The starting design is an antibody Fv set against a 2Fe-2S ferredoxin-type domain-containing protein from Alicyclobacillaceae, with loops from both chains gathered around a short target helix. Every structure and outcome here reflects a computer model's view of the interface rather than a laboratory measurement.

Target sequence: MNKIRFEPHGKTVDVRTGVSLLAAARSAKVMLPSKCGGRGACTTCKVQVQSETPLPPLSRMEKHMLSDRMVADGFRLGCQCNVTGDAVVTIPEDPLRRTIRLQLEAARREKEENQ

Starting design: VH: EVQLVESGGGLVQPGGSLRLSCAASGFPFYTYTMNWVRQAPGKGLEWVGEIYNYVLGYTTHYAESVKGRFTISRDDSKNSLYLQMNSLKTEDTAVYYCARTGYWTLGGGSLWPGLDPWGQGTTVTVSS VL: DIVMTQTPLSLSVTPGQPASISCKSSQSLVYFDGSTELNWVLQKPGQSPQRLIYEVSNRLSGVPDRFSGSGSGTDFTLKISRVEAEDVGVYYCMQLLDPITFGQGTKLEIK

Predicted structure:
């Protein structure tokens, strides 16, 4: 069993070697989108991985869908990357959600300052 | 403690060769992209090149000013980064730093992407 | 390569006065995840470079709140609200999208 910690959620799951990161996220009840149904034909299941063991080789679909820079930065497709050991898996925030969150935080700060 | 220590600097004549080493400790070196950055006396920072990790087959990229003359390599079993410098010119005189590329996002609890840490540097002087 | 242009290249400031450093990139620094890959680095006299600010505006631990970063797209600014003697050094902007590149550096001195 391998311990996988999902960020920013703070959730941890124990999974067998060979289980995909997408399946591990599902087991931890962490939302990880997969528009293509796990076939690697899209990039919605992108995760950033730091593993204590060597990651598996890039799949053909990962080579097609991820730039060298993305791979160098630790990004993998959750449906194509299998667990090899203990790891930290970060779910990137969607750009639209990030913008909305920052706007809401700014509005909250402005309200607090005017009180 | 995460640490990078450069060595191998010295005085060399134009057209000569020199090999720099960077010893890494305190982190899983084999997972990281590594960089060389240099600073000529009284000048700014200049990125020299990078080497990716094993997942990308140790692919290298170089600044145009050194392409064809410099070669970056690594030995993950020794936690070591190398810079082979050939056909040296006087403008290659600089302090050479190794630096680790960080690549974590805000949500991961790690440092946001950047060069961290930097070594203390090793001095290369190219003079006739 | 992405060209990073800093202004001014040298800055002489009376202690307690503000300072402002501009950095312009030749193209957008927005990464595919919506983050902006712009760091500020400080090299104090006789020391190795060290990160000061990441992703435009986020101070590293131990960096005083008198330092602030701002900007978007291609235009970025580092401000020091009240310059102190320990702020002396050379400030670089740097980008991490493509081959890493640095601005020319801005030398901050106390007059």
């Amino acid at each position: 069993m391998n311990k996988i910690r999902f960020e920013p959620h703070g959730k941890t799951v124990d999974v067998r070697t060979g289980v995909s990161l997408l399946a591990a996220a599902r087991s931890a009840k962490v939302m990880l989108p997969s528009k293509c149904g796990g076939r690697g034909a899209c990039t919605t299941c992108k995760v950033q991985v730091q593993s204590e063991t060597p990651l598996p080789p890039l799949s053909r679909m990962e080579k097609h869908m991820l730039s060298d820079r993305m791979v160098a930065d630790g990004f993998r497709l959750g449906c194509q990357c299998n667990v090899t050991g203990d790891a930290v898996v970060t779910i990137p925030e969607d750009p639209l959600r990030r913008t909305i969150r920052l706007q809401l935080e700014a509005a909250r700060r402005e309200k607090e300052e005017n009180q | 403690e995460v640490q990078l220590v450069e060595s191998g600097g010295g005085l060399v004549q134009p057209g000569g060769s020199l090999r720099l080493s960077c010893a890494a400790s305190g982190f899983p070196f084999y997972t990281y992209t590594m960089n060389w950055v240099r600073q000529a006396p009284g000048k700014g920072l200049e990125w020299v090149g990078e080497i990716y990790n094993y997942v990308l087959g140790y692919t290298t990229h170089y600044a145009e000013s050194v392409k064809g003359r410099f070669t970056i390599s690594r030995d993950d079993s020794k936690n070591s980064l190398y810079l082979q410098m050939n056909s040296l010119k006087t403008e290659d005189t600089a302090v050479y730093y190794c630096a680790r590329t960080g690549y974590w996002t805000l949500g991961g609890g790690s440092l946001w992407p950047g060069l961290d840490p930097w070594g203390q540097g090793t001095t290369v002087t190219v003079s006739s | 390569d992405i060209v990073m242009t800093q202004t001014p290249l040298s800055l002489s400031v009376t202690p307690g006065q503000p300072a402002s450093i501009s950095c312009k990139s030749s193209q957008s620094l927005v990464y595919f995840d919506g983050s902006t890959e712009l760091n500020w680095v400080l090299q104090k006299p006789g020391q190795s470079p060290q990160r000061l600010i990441y992703e435009v505006s986020n101070r590293l631990s131990g960096v005083p709140d008198r330092f602030s970063g701002s900007g978007s797209g291609t235009d970025f600014t580092l401000k020091i609200s009240r310059v102190e003697a320990e702020d002396v050094g050379v400030y670089y902007c740097m980008q991490l999208l493509d081959p890493i590149t640095f601005g020319q550096g801005t030398k901050l001195e106390i007059k």

Numbering runs sequentially along each chain. Binder residues are marked heavy or light, and all others belong to the target.

On the helix spanning Asp68 to Asp73, heavy Tyr52, heavy Val55 and heavy Leu56 cover the face around Val71 and Ala72. Light Tyr31 lies against Arg69 and hydrogen-bonds to Asp73, while the CDR-L3 backbone also holds Arg69. Farther along the target, light Glu55 forms a salt bridge with Arg98. Each design is compared with the baseline, the best one so far.

Problem: What does heavy T105R, in CDR-H3, do?

Solution: Predicted affinity increases, and this design becomes the baseline. Threonine only grazes Gln48 and Thr90, whereas arginine forms a salt bridge with Asp73 and rests against Phe75. Its longer reach probably outweighs both its closeness to the positive Arg69 and the loss of a hydrogen bond from heavy Tyr30 to the Glu52 backbone.

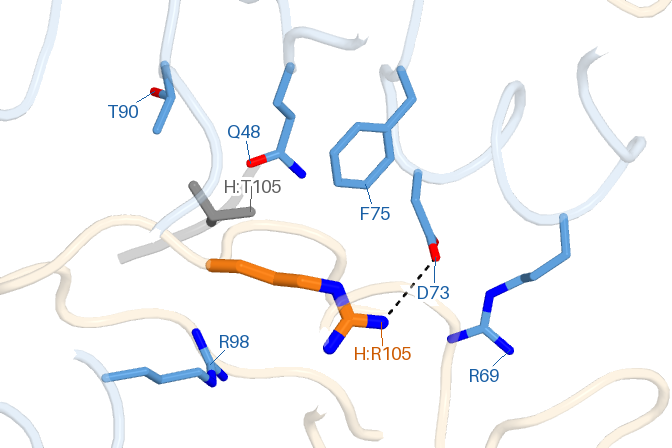
Heavy T105R is shown with the old side chain gray, the new one orange and target residues, including Arg69, Asp73 and Phe75, blue. Each close-up shows one of several predicted models, with close polar atoms joined by dashes; a bond that most other predictions lack is treated as absent in the text.

Problem: How does heavy Y30F, which removes a hydroxyl in CDR-H1, fare?

Solution: It is computed to be favorable and is carried forward. The tyrosine, now without its hydrogen bond, merely skims the loop from Ser51 to Pro54. Phenylalanine settles against Glu52 and Thr53, perhaps because the ring fits more closely with no polar tip to satisfy.

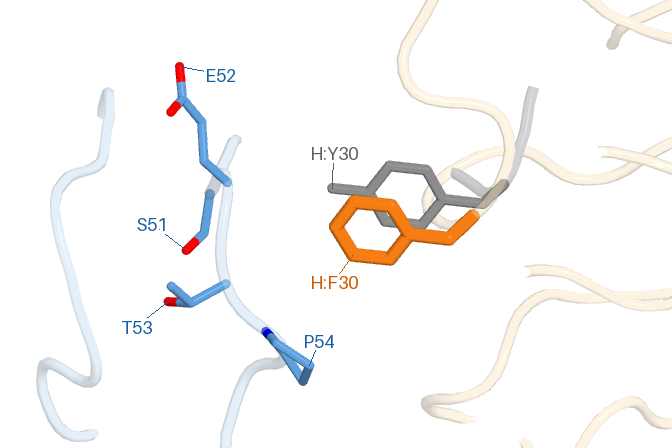
Heavy Y30F appears beside the target loop from Ser51 to Pro54.

Problem: What follows from light F32L, in CDR-L1?

Solution: The replacement is predicted to be damaging, so the baseline stands. Phenylalanine spans Lys46, Met70 and Phe75, but leucine reaches only Met70. This patch seems to need the breadth of a ring as well as hydrophobicity.

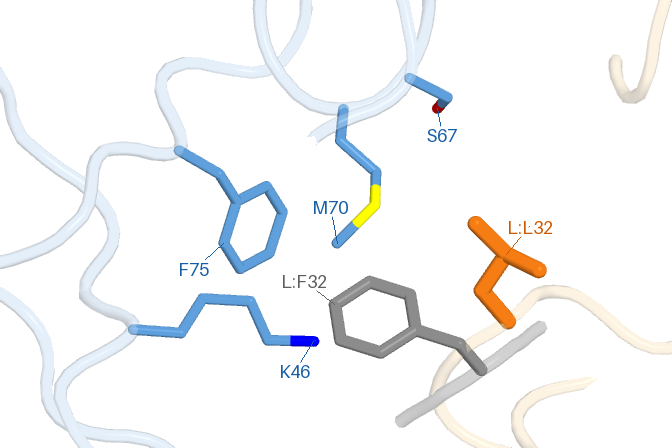
Light F32L is drawn with target Lys46, Met70 and Phe75.

Problem: What happens when heavy P28T in CDR-H1 accompanies heavy P113K in CDR-H3?

Solution: The pair is predicted to be advantageous, and both join the baseline. Neither proline engages the target consistently. Heavy Thr28 hydrogen-bonds to Glu52, and heavy Lys113 forms a salt bridge with Asp73 despite the nearby Arg69.

Other CDR-H3 contacts rearrange: heavy Tyr103 trades a hydrogen bond to Gln48 for bonds to Asp73 and the Ala72 backbone, heavy Arg105 meets Glu7, and heavy Trp104 leaves Gln48 and Gln50. Both new side chains suit their acidic partners, but their contributions cannot be separated.

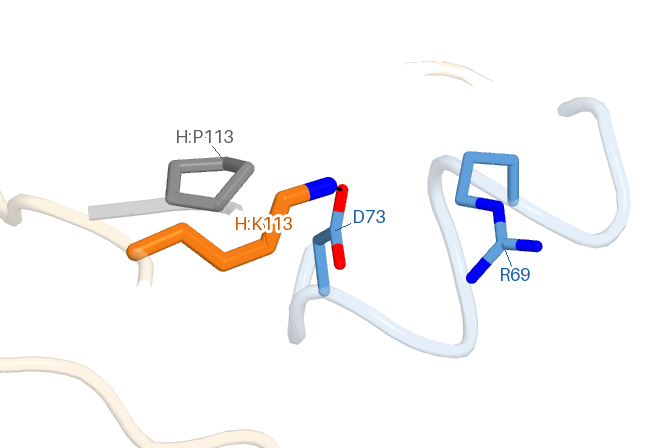
Heavy P113K is shown near target Arg69 and Asp73.

Problem: How do heavy Y52I and heavy Y54F, both in CDR-H2, perform together?

Solution: Predicted affinity decreases, and neither is kept. Isoleucine still touches Ala72 but gives up the tyrosine's packing and hydrogen bond with Arg69. Phenylalanine stays against Pro54 but lacks the hydroxyl that bonds to the Leu55 backbone. Heavy Ser110 also loses its bond to Arg101. Either replacement could be responsible.

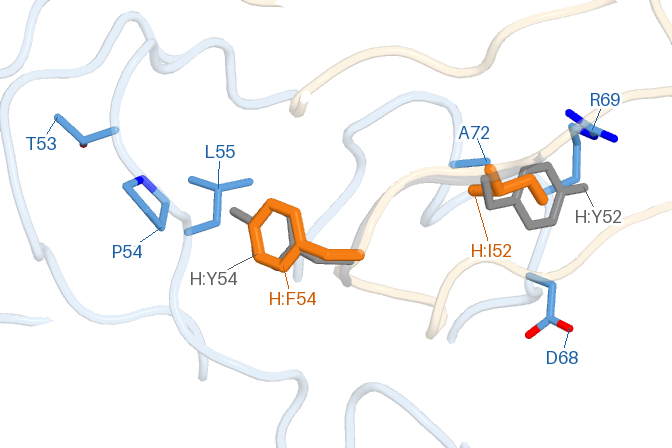
Heavy Y52I and heavy Y54F appear with target Pro54, Leu55, Arg69 and Ala72.

Problem: What is the effect of heavy Y54P in CDR-H2 with heavy K113S in CDR-H3?

Solution: This design is computed to be strongly unfavorable and is set aside. Proline abandons Pro54 and Leu55, and the short, neutral serine loses Asp73. Salt bridges from heavy Glu50 to Arg69 and light Asp33 to Arg98 also disappear. A backbone hydrogen bond gained from light Leu96 to Arg69 apparently cannot offset such widespread losses.

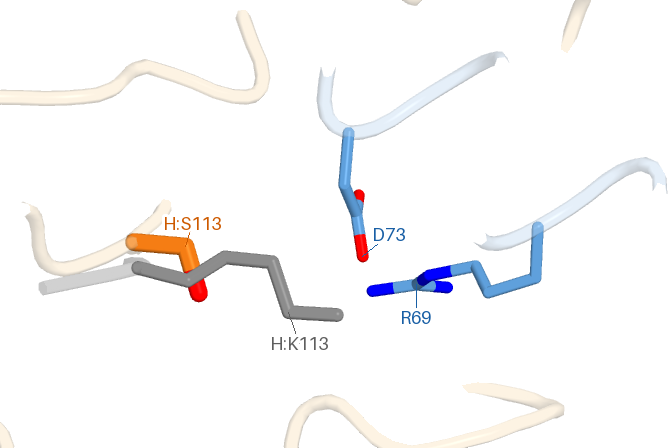
Heavy K113S is drawn alongside target Arg69 and Asp73.

Problem: What does light S35H, in CDR-L1, do?

Solution: It is predicted to be tolerated, with no clear gain, so the baseline stays. Serine brushes Arg98, while histidine lies against it and forms a hydrogen bond. However, light Asp33 loses its salt bridge to that arginine, suggesting that one partner simply substitutes for another.

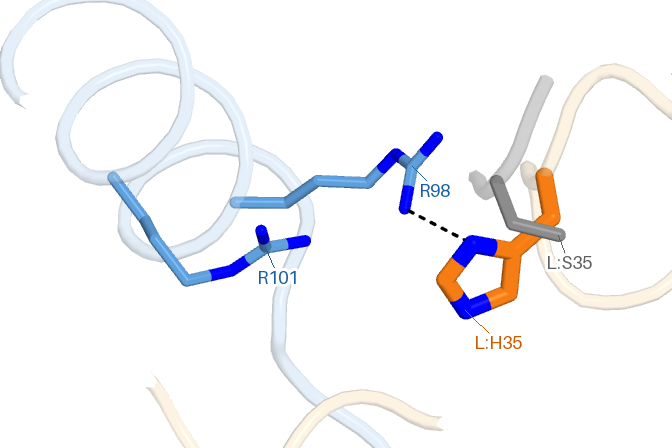
Light S35H is shown with target Arg98 and Arg101.

Problem: How does the CDR-H2 combination of heavy E50D and heavy Y54F fare?

Solution: It is computed to be unfavorable and is dropped. Aspartate keeps the charge but seems too short to preserve the salt bridge with Arg69, and phenylalanine again forfeits the Leu55 backbone bond. Heavy Tyr52 gains contact with Asp68, while contacts elsewhere with Asp73, Arg101 and Glu113 are lost. The recurrence of heavy Y54F casts suspicion on the missing hydroxyl without isolating it.

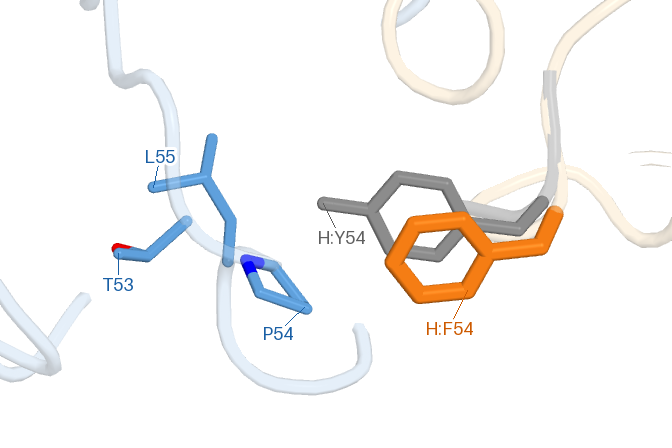
Heavy Y54F appears beside target Thr53, Pro54 and Leu55.

Problem: What comes of heavy G108S, in CDR-H3?

Solution: Predicted affinity is essentially unchanged, and glycine remains. Glycine makes glancing contact with Pro8 and Arg101, and serine with Pro8 alone. Salt bridges from light Asp33 to Arg98 and light Arg59 to Glu113 vanish, which suggests that they contribute little.

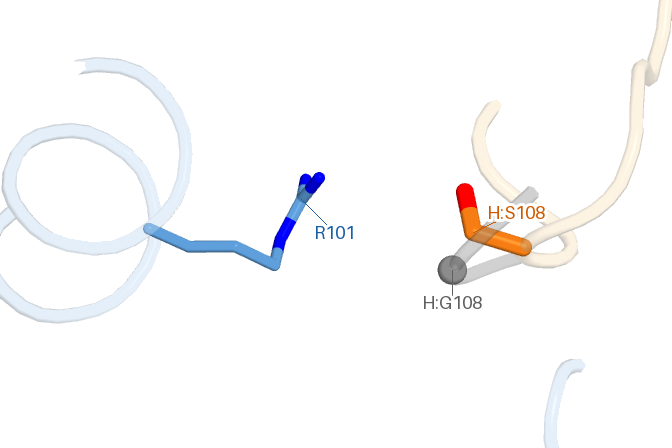
Heavy G108S is drawn near target Arg101.

Problem: What happens with heavy V55W in CDR-H2 and heavy Y103R in CDR-H3?

Solution: Predicted affinity decreases sharply, and the baseline holds. Valine fits against Leu58 and Val71, where tryptophan finds no lasting contact. Arginine surrenders the tyrosine's bonds to Ala72 and Asp73 and lies against the like-charged Arg69. The binder shifts, gaining some contacts but losing others at Glu52, Pro54 and Arg69. Excess bulk, charge repulsion or both may be the cause.

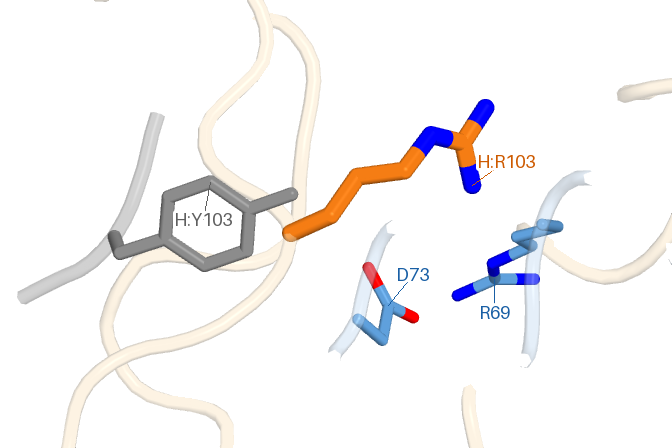
Heavy Y103R is shown with target Arg69 and Asp73, the old binder overlaid on the new pose.

Problem: How does light G34K, in CDR-L1, perform?

Solution: The replacement is computed to be neutral and is not adopted. Glycine sits at the edge of Pro95, Arg98 and Thr99. Lysine leans on Pro95 but finds no acidic partner, which may limit its value.

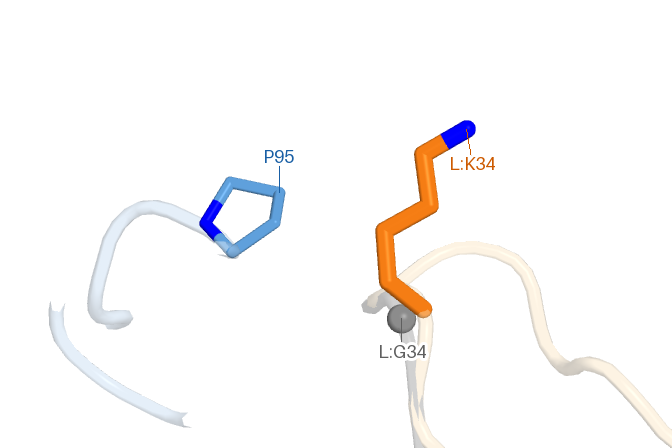
Light G34K appears beside target Pro95, the old binder overlaid on the new pose.

Problem: What is the effect of light S57Y, in CDR-L2?

Solution: Predicted affinity stays about level, so serine is retained. The backbone hydrogen bond to Arg109 persists, the ring adds packing against Leu102 and Ala106, and light Gly34 gains a backbone bond to Thr99. The contacts do not explain why no benefit follows.

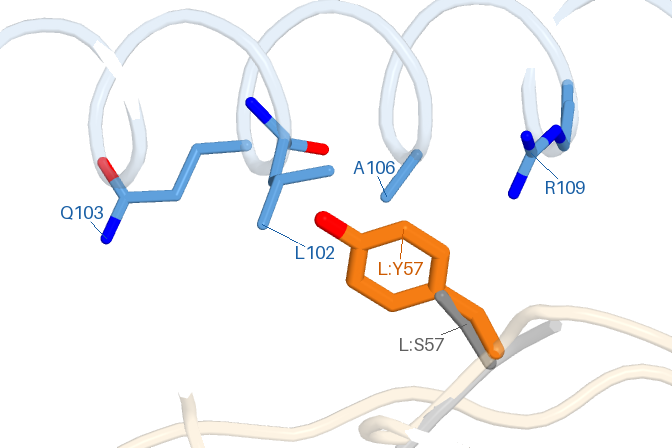
Light S57Y is drawn with target Leu102, Ala106 and Arg109.

Problem: What follows from heavy R105N in CDR-H3 together with light S35Y in CDR-L1?

Solution: The pair is predicted to be tolerated but does not displace the baseline. Arginine by now rests on Glu7 and hydrogen-bonds to Gln50 and Thr90, all of which asparagine scarcely reaches. Tyrosine adds a bond to the Glu93 backbone and covers Pro95 and Arg98, while light Asp33 and light Arg59 lose their salt bridges. Gains and losses may cancel.

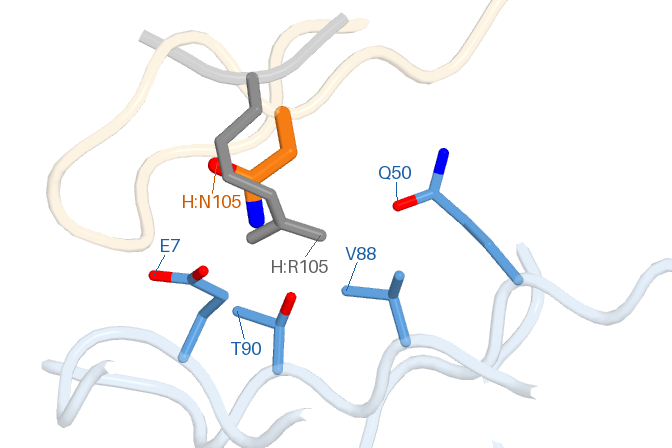
Heavy R105N is shown among target Glu7, Gln50, Val88 and Thr90.

Problem: How does heavy Y103V, in CDR-H3, fare?

Solution: Predicted affinity hardly moves, and tyrosine stays. Valine keeps the packing against Asp73 without the hydrogen bonds to it or Ala72. Contacts from heavy Arg105 to Thr90 and heavy Leu111 to Gln50 also lapse. Uncharged packing may be enough at this position.

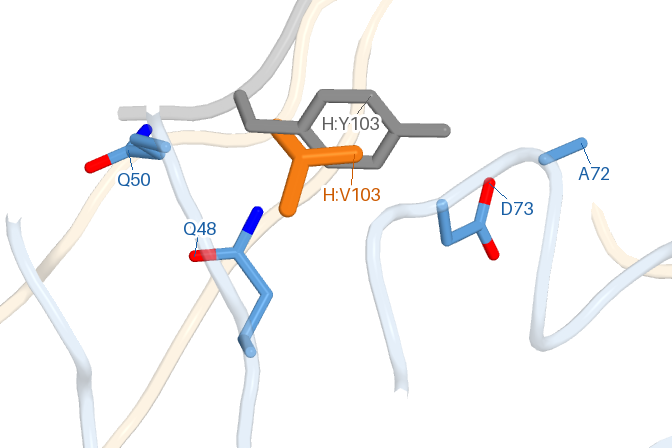
Heavy Y103V appears with target Gln48, Gln50, Ala72 and Asp73.

Problem: What does light S35D, in CDR-L1, do?

Solution: It is computed to make little difference and is not kept. Aspartate turns serine's faint contact with Arg98 into a salt bridge, but light Asp33 loses its own. As with histidine, neighbors appear to compete for the same arginine.

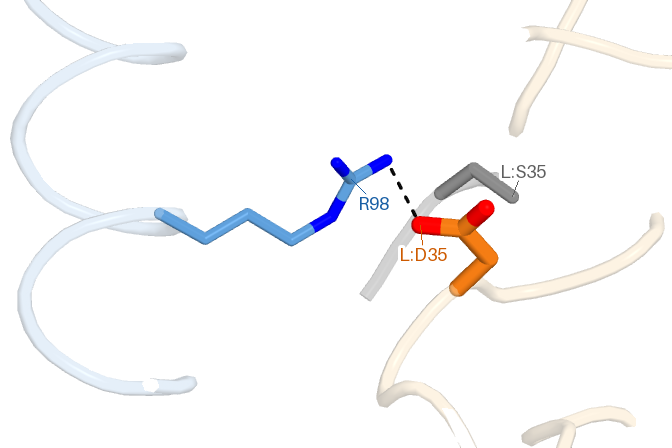
Light S35D is drawn beside target Arg98.

The best design overall carries the heavy-chain replacements P28T, Y30F, T105R and P113K. It is computed to be far more favorable than the start, with a confidently predicted interface.

Final design: VH: EVQLVESGGGLVQPGGSLRLSCAASGFTFFTYTMNWVRQAPGKGLEWVGEIYNYVLGYTTHYAESVKGRFTISRDDSKNSLYLQMNSLKTEDTAVYYCARTGYWRLGGGSLWKGLDPWGQGTTVTVSS VL: DIVMTQTPLSLSVTPGQPASISCKSSQSLVYFDGSTELNWVLQKPGQSPQRLIYEVSNRLSGVPDRFSGSGSGTDFTLKISRVEAEDVGVYYCMQLLDPITFGQGTKLEIK

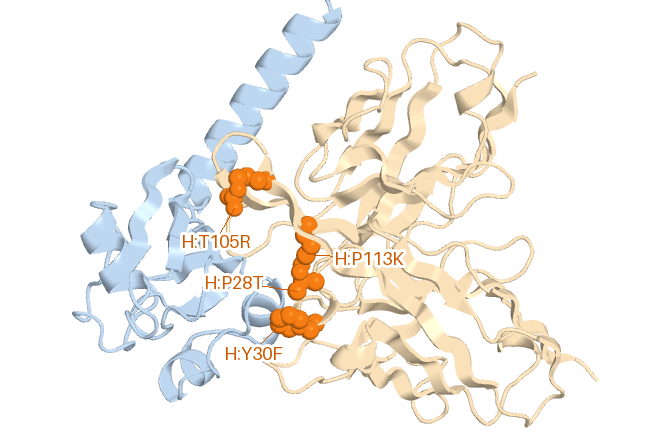
The whole complex shows the target in pale blue, the binder in pale orange and side chains that differ from the start as orange spheres.

The predictions favor a binder that surrounds the target helix bearing Arg69 and Asp73 with complementary groups. Acidic heavy Glu50 and light Asp98 join heavy Tyr52 at Arg69, while basic heavy Lys113 and light Tyr31 engage Asp73. Compact hydrophobic side chains at heavy 55 and 56 cover Val71, and an aromatic ring at light 32 spans Met70 and Phe75. Along the loop from Glu52 to Leu55, the favored set is threonine at heavy 28, phenylalanine at heavy 30 and tyrosine at heavy 54. Arginine is preferred to threonine at heavy 105, and heavy 103 accepts tyrosine or valine.

The predictions disfavor leucine at light 32. On evidence from paired replacements only, they also caution against shortening heavy Glu50, removing the tyrosines at heavy 52 and 54, losing heavy Lys113, or placing bulk at heavy 55 and positive charge at heavy 103. Extra light-chain contacts between Pro95 and Arg109 bring no clear predicted gain.